The target was a bacterial DUF4878 domain-containing protein, possibly just one domain of it: MKNTKYLSVLLAALFLFAACGKSGDSSLSDPKGSIAYQFELLKAGDVDKLKACFTERLRERITKDLVDKAKEKAGQYTIDDLFASSESGEYEGKKTTKVKMKNGRTLTTLVETDGKWLADTIWFN

The starting binder was a nanobody, numbered sequentially along its chain: QVQLVESGGGLVQSGDSLRLSCTASGRTSSIASTGWYRQAPGKRRELVADIFDTGYTSYADSVKGRFTISRDNTKDTVYLQMNSLKPEDTAVYYCNAIGKPPGGDYWGKGTQVTVSS

Predicted starting complex, target first:
Amino acid sequence: MKNTKYLSVLLAALFLFAACGKSGDSSLSDPKGSIAYQFELLKAGDVDKLKACFTERLRERITKDLVDKAKEKAGQYTIDDLFASSESGEYEGKKTTKVKMKNGRTLTTLVETDGKWLADTIWFN
Amino acid sequence: QVQLVESGGGLVQSGDSLRLSCTASGRTSSIASTGWYRQAPGKRRELVADIFDTGYTSYADSVKGRFTISRDNTKDTVYLQMNSLKPEDTAVYYCNAIGKPPGGDYWGKGTQVTVSS
Repeated sequence: MKNTKYLSVLLAALFLFAACGKSGDSSLSDPKGSIAYQFELLKAGDVDKLKACFTERLRERITKDLVDKAKEKAGQYTIDDLFASSESGEYEGKKTTKVKMKNGRTLTTLVETDGKWLADTIWFN
Repeated sequence: QVQLVESGGGLVQSGDSLRLSCTASGRTSSIASTGWYRQAPGKRRELVADIFDTGYTSYADSVKGRFTISRDNTKDTVYLQMNSLKPEDTAVYYCNAIGKPPGGDYWGKGTQVTVSS
């Protein structure tokens, strides 16, 4: 390599490509990314992918009827309305993140499971 | 800890109405949603209606327009009004409550609904 600048860009590109090699649920590895992905899936009405963003105990309660109704209202909000700040915690040996809205209310609690931040409260009802 | 008791099941004819009740006791303020499931012999359990602590409701396509879920907070009771019943609605109906984090998943013992043609 004759130019260290091009080598650095090439290595950074290869590193970023390898780090981002996971499928469309890679946003779940980060608390804000998880909420943003859930919000995009809600706006798209994608019930099956949205279920996968939630803890197993909640998935049957995320129905087509619920999502279709919530989708109609989703355009009134932005990601910043949903995610203003967060509080780290732990429950039963798992890491948690309480997602706080601008008014201080908890939108949902995310639970880390196998490197993914899954919502343990249905927040779009 | 939450306990759920279903009531109101029975034998009815096609076209009849029936109202199921699910009364909760214990830490009922910790409930995020209460749903009705049903299971017919040889079939998978299915969610037919759900009501959230926000008052929001949802229904399976198979019961929309015929079934209505509602709640009386003064009695800690969730109702399923079932109108225009069909033989295919025959099942054991179970009340299920999902707790707020760190809440649990609570089930009643079920109530039989039988719709004869």

The site was a helical stretch of the target, flanked by loops and strands. Target Arg61 lay at its centre, salt-bridged to binder Asp50 and hydrogen-bonded to Ser33 and Asn96. Framework Arg45 and Lys64 paired with target Glu60 and Asp65. CDR2 covered Leu66, Lys69, Ile122 and Asn125, while CDR3 reached Arg57, Tyr91 and Asp120. All structures and outcomes here were computed, and none was measured in an assay.

The first round combined D50E in CDR2 with P102F in CDR3, and I'd call the pair a heavy loser for predicted binding. No reliable complex emerged. Asp50 had paired with target Arg61 and Pro102 had rested on Tyr91, so either a longer acid or a bulky ring may have spoiled the fit.

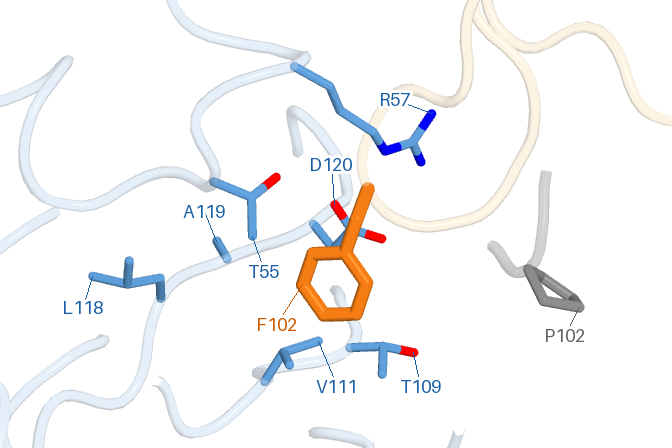
P102F overlaid on the earlier pose near target Arg57, Thr109, Val111 and Asp120, with the old side chain gray, the new one orange and target residues blue. Dashes in these pictures mark polar contacts in a single prediction; some don't hold up in repeat predictions, and the text doesn't count them.

After Y59W in CDR2 and G104L in CDR3, predicted binding was sharply reduced, and the nanobody found no convincing placement. Tyr59 had bonded to target Asp65 through its backbone, so a larger ring offered nothing obvious. Gly104 had only grazed Arg57.

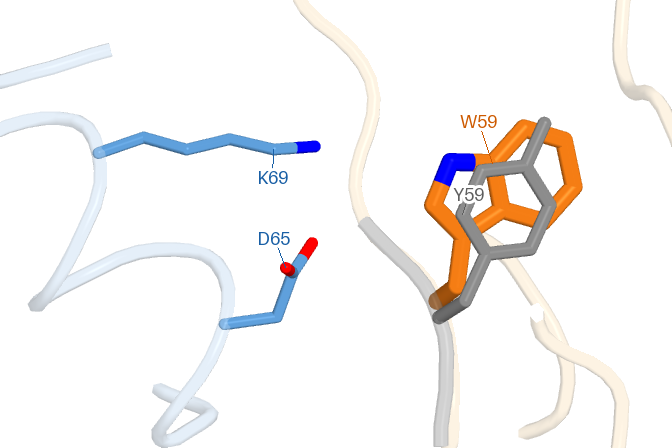
Y59W with target Asp65 and Lys69.

The S58R and P102I variant was predicted to bind far less tightly than the incumbent, the best design so far. Its docking was too uncertain to read. CDR2's small Ser58 had nestled against target Asp65 and Leu66, where arginine may not have fitted, though isoleucine replacing the proline beside Tyr91 could equally have been responsible.

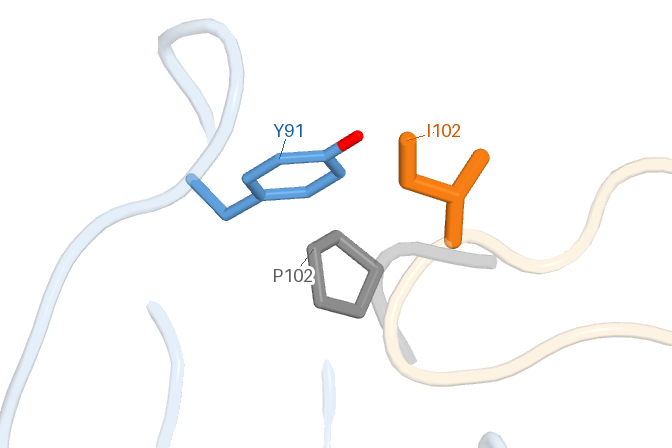
P102I overlaid on the earlier pose, with target Tyr91.

Our model suggested that T34S in CDR1, with P102E, hindered recognition. Binder residue 34 still skimmed Arg61, Glu102 kept the Tyr91 contact, and Ile98 even gained one with Arg57. The contacts did not explain the loss, although a new acid near target Asp120 might have been unwelcome.

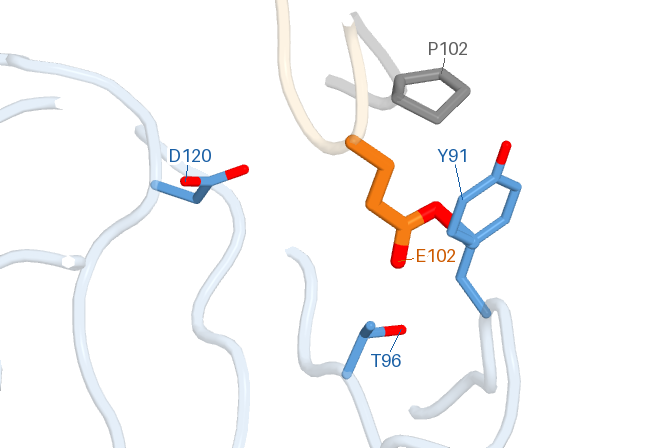
P102E with target Tyr91, Thr96 and Asp120.

I'd count S33R in CDR1 plus G103D in CDR3 as a large predicted loss. The complex could not be placed with confidence. Ser33 had hydrogen-bonded to target Arg61, so arginine plausibly brought both crowding and repulsion. Gly103 had been marginal, just brushing Arg57.

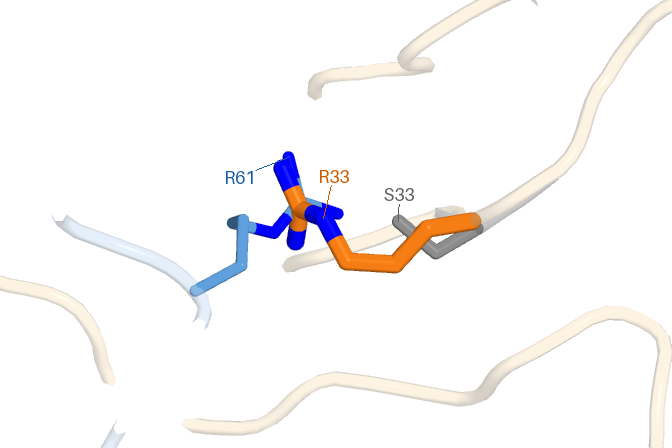
S33R overlaid on the earlier pose, with target Arg61.

Following F52W and Y56Q, both in CDR2, predicted binding was essentially unchanged. Trp52 kept target Ile122 and Asn125 but traded Leu66 for Arg61. Gln56 kept Leu66 and Asn125 while losing Lys69, and binder Asn96 added a backbone bond to Arg61. The gains and losses perhaps cancelled, and the incumbent stayed.

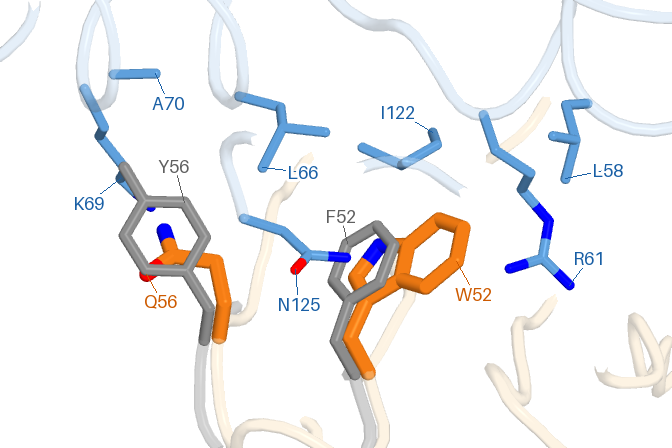
F52W and Y56Q among target Arg61, Leu66, Lys69, Ile122 and Asn125.

With Y59R and G103R, the modelled complex held less tightly than the incumbent's. Arg59 lost the backbone bond to target Asp65, and Arg103 scarcely met Arg57. New hydrogen bonds from binder Tyr37 and Asn96 to Arg61 evidently did not compensate.

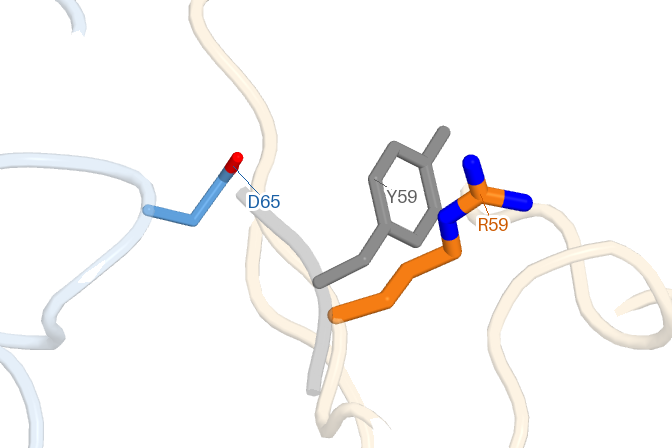
Y59R beside target Asp65.

The model indicated that S33K with G103A badly hindered recognition, leaving no trustworthy arrangement. Again a long cation replaced the serine that had bonded to target Arg61, consistent with repulsion. But again the glycine near Arg57 went too, so the causes could not be separated.

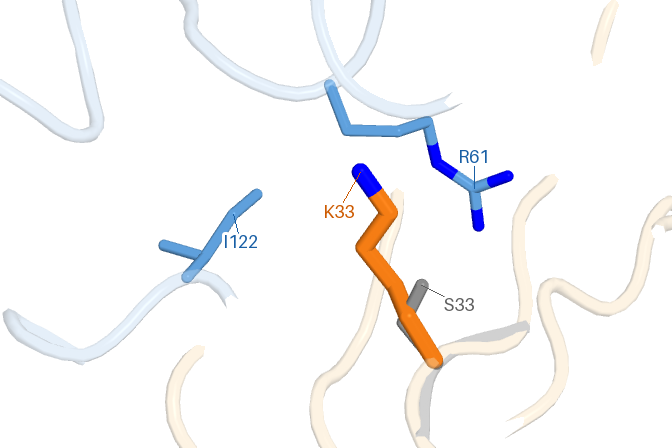
S33K overlaid on the earlier pose, with target Arg61 and Ile122.

I'd call T34L with Y59R a loser for predicted binding. Leu34 stayed as peripheral to Arg61 as threonine had been, and Asn96 again gained its backbone bond. Arg59 once more gave up the hydrogen bond to target Asp65. That repetition suggested that a complementary charge nearby was no substitute for a well-placed backbone.

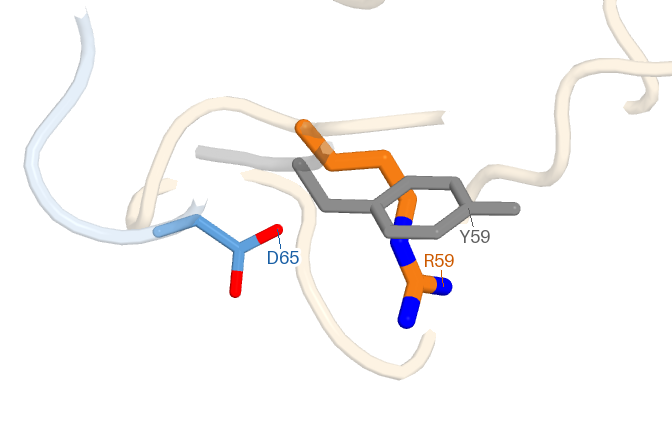
Y59R, in the T34L background, beside target Asp65.

After T34Y and CDR3's P101W, predicted binding fell steeply, with no dependable binding mode. Thr34 had hardly reached Arg61, and Pro101 had leaned on target Asp120. Either large ring could have been at fault.

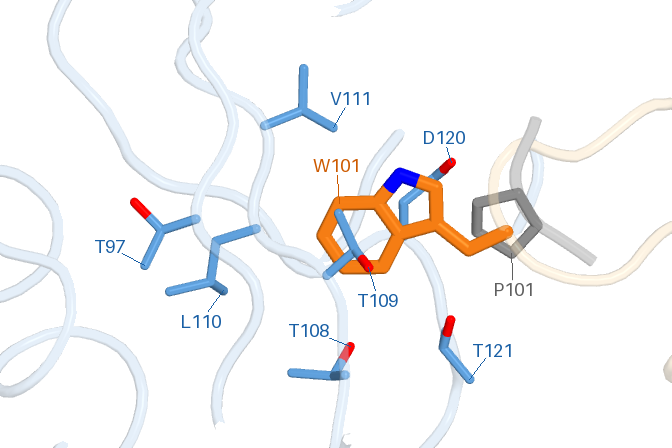
P101W overlaid on the earlier pose, near target Thr109, Val111, Asp120 and Thr121.

The variant carrying S58A and P101Y was predicted to bind more tightly, and it became the incumbent. Where proline had met only Asp120, Tyr101 also spread across target Tyr91, Thr96, Thr109 and Val111, strand residues well suited to a flat ring. Ala58 kept Leu66 but left Asp65, and binder Tyr56 slipped off Leu66 and Lys69. I suspected the broader CDR3 footprint, though neither mutation was tested alone.

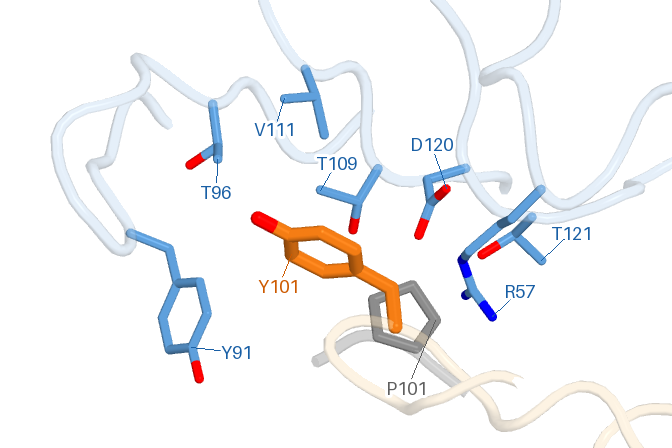
P101Y with target Tyr91, Thr96, Thr109, Val111 and Asp120.

Our model suggested that adding Y56L and P102G enhanced recognition, and both were carried forward. Tyr56 had by then been hydrogen-bonding to target Lys73 and touching Asn125. Leucine surrendered that bond but recovered Leu66, a natural hydrophobic partner. Gly102 only flitted past Arg57, Tyr91 and Asp120, and Gly104 lost a backbone bond to Arg57. Glycine may have let the loop relax around Tyr101, which the larger residues tried earlier at 102 had never had as a neighbour.

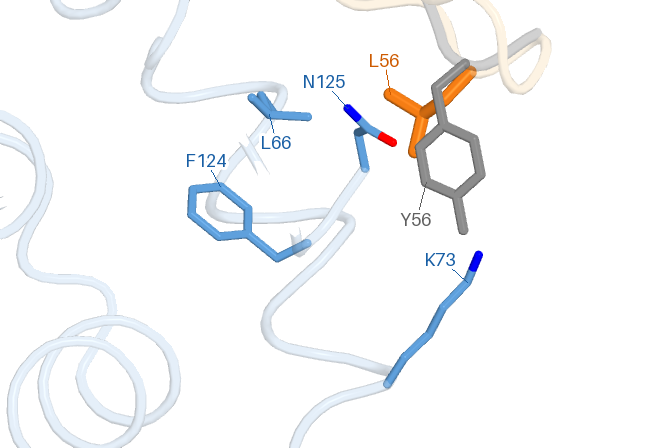
Y56L with target Leu66, Lys73, Phe124 and Asn125.

I'd call A32T in CDR1 with F52L a winner for predicted binding, and this became the next incumbent. Ala32 had had no stable partner, whereas threonine reached target Thr121. Leu52 kept Leu66 and Ile122 and exchanged Asn125 for Phe124. Binder Thr54 made the same switch, also hydrogen-bonding to the Phe124 backbone, and Tyr37 settled against Glu60. The smaller leucine perhaps made room for Phe124, which neither aromatic at 52 had engaged.

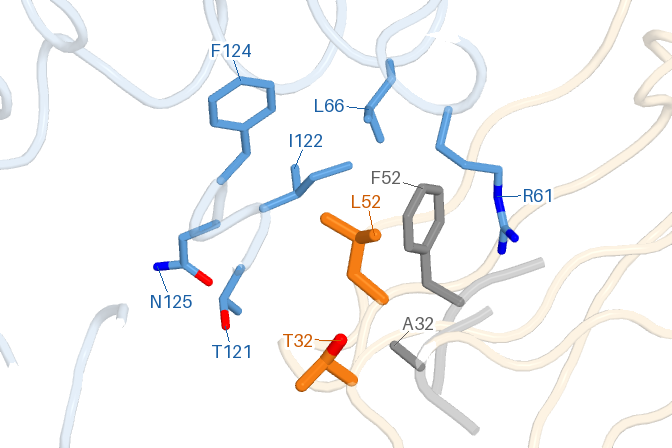
F52L and A32T with target Leu66, Thr121, Ile122, Phe124 and Asn125.

After L56S and CDR3's D105F, predicted binding was greatly reduced, and no credible complex formed. In the incumbent, Leu56 lay against target Leu66, Lys69, Ala70, Phe124 and Asn125, a largely nonpolar surface that serine was probably too small to cover. Asp105 had only skirted Arg57, but its replacement could also have contributed.

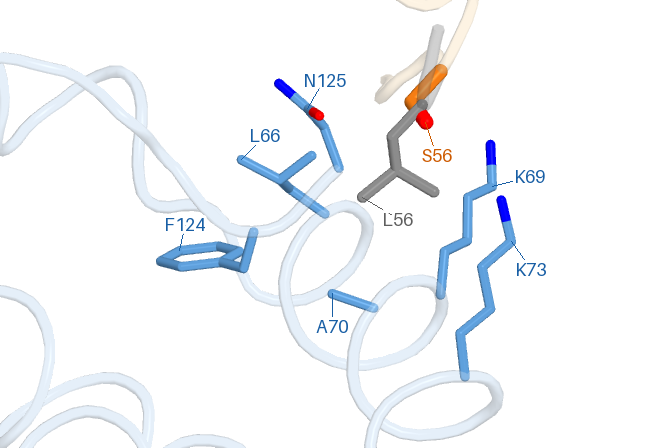
L56S with target Leu66, Lys69, Ala70, Phe124 and Asn125.

The complex with L56F and Y101P was predicted to be less tight than the incumbent's. Phe56 lost target Ala70 and Phe124, Leu52 lost Leu66 and Phe124, and Thr54's bond to Phe124 broke. Pro101 touched just Thr109 and Thr121, forfeiting most of the strand surface and tyrosine's backbone bond to Asp120. Extra contacts with Arg57 and Arg61 apparently could not offset two weakened patches.

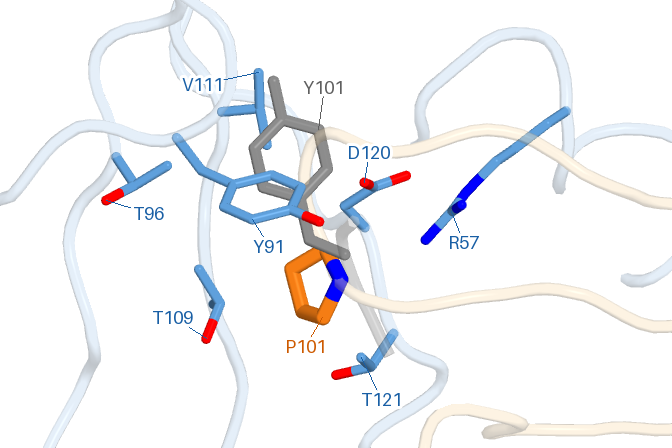
Y101P with target Tyr91, Thr96, Thr109, Val111, Asp120 and Thr121.

The model suggested that L56M with Y101G severely hindered recognition. Met56 retained leucine's partners except Lys69, although binder Leu52 and Thr54 no longer lay against Phe124. Gly101 made only glancing contacts, and new backbone bonds from Gly102 to Asp120 and Gly103 to Arg57 did not rescue the design. The missing ring seemed the likelier cause.

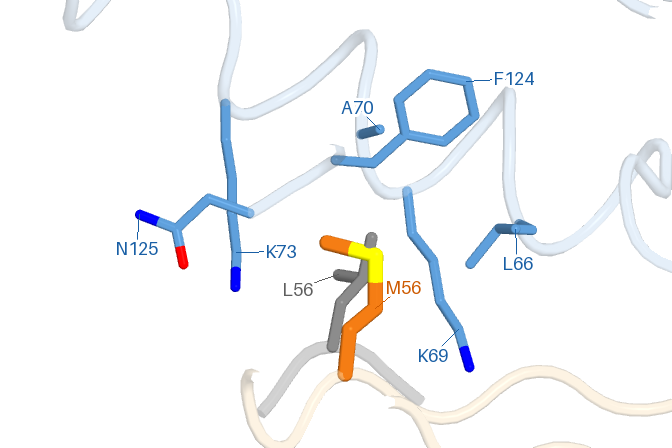
L56M with target Leu66, Lys69, Ala70, Phe124 and Asn125.

The best design overall came from round thirteen and carried A32T, F52L, Y56L, S58A, P101Y and P102G. It had a confidently modelled interface and was predicted to bind far better than the start: QVQLVESGGGLVQSGDSLRLSCTASGRTSSITSTGWYRQAPGKRRELVADILDTGLTAYADSVKGRFTISRDNTKDTVYLQMNSLKPEDTAVYYCNAIGKYGGGDYWGKGTQVTVSS

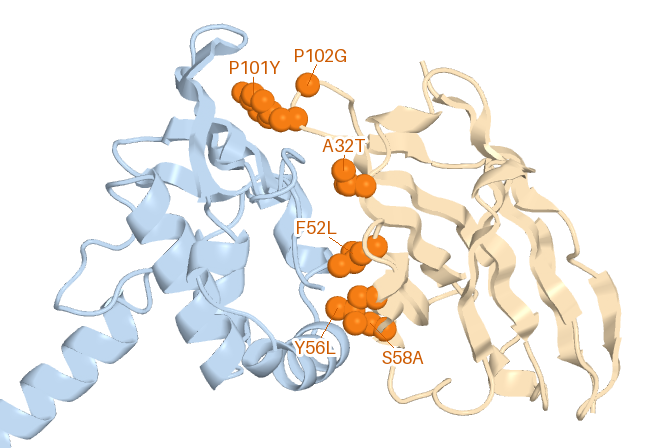
The whole final complex, with the target pale blue, the binder pale orange and side chains that differ from the start as orange spheres.

Mutations always came in pairs, so the preferences at single positions remained inferences. The predictions favored keeping the polar core: binder Ser33, Asp50 and Asn96 around target Arg61, Arg45 against Glu60, and Lys64 against Asp65. Backbone bonds from Thr57 to Lys69, Tyr59 to Asp65, and Gly99 and Gly104 to Arg57 completed it.

Beyond that core, they favored covering two patches. Target Leu66, Ala70, Ile122 and Phe124 suited medium aliphatic side chains, leucines at binder positions 52 and 56, supported by a small Ala58, by Thr54 bonding to the Phe124 backbone and by Thr32 against Thr121. The surface of Tyr91, Thr96, Thr109, Val111 and Asp120 suited tyrosine at 101, followed by a flexible glycine.

The predictions argued against long cations at binder positions 33 and 58, replacing Thr34 or Tyr59, putting larger residues at 102 through 104, and giving up Leu56 or Tyr101 once the surrounding interface had formed.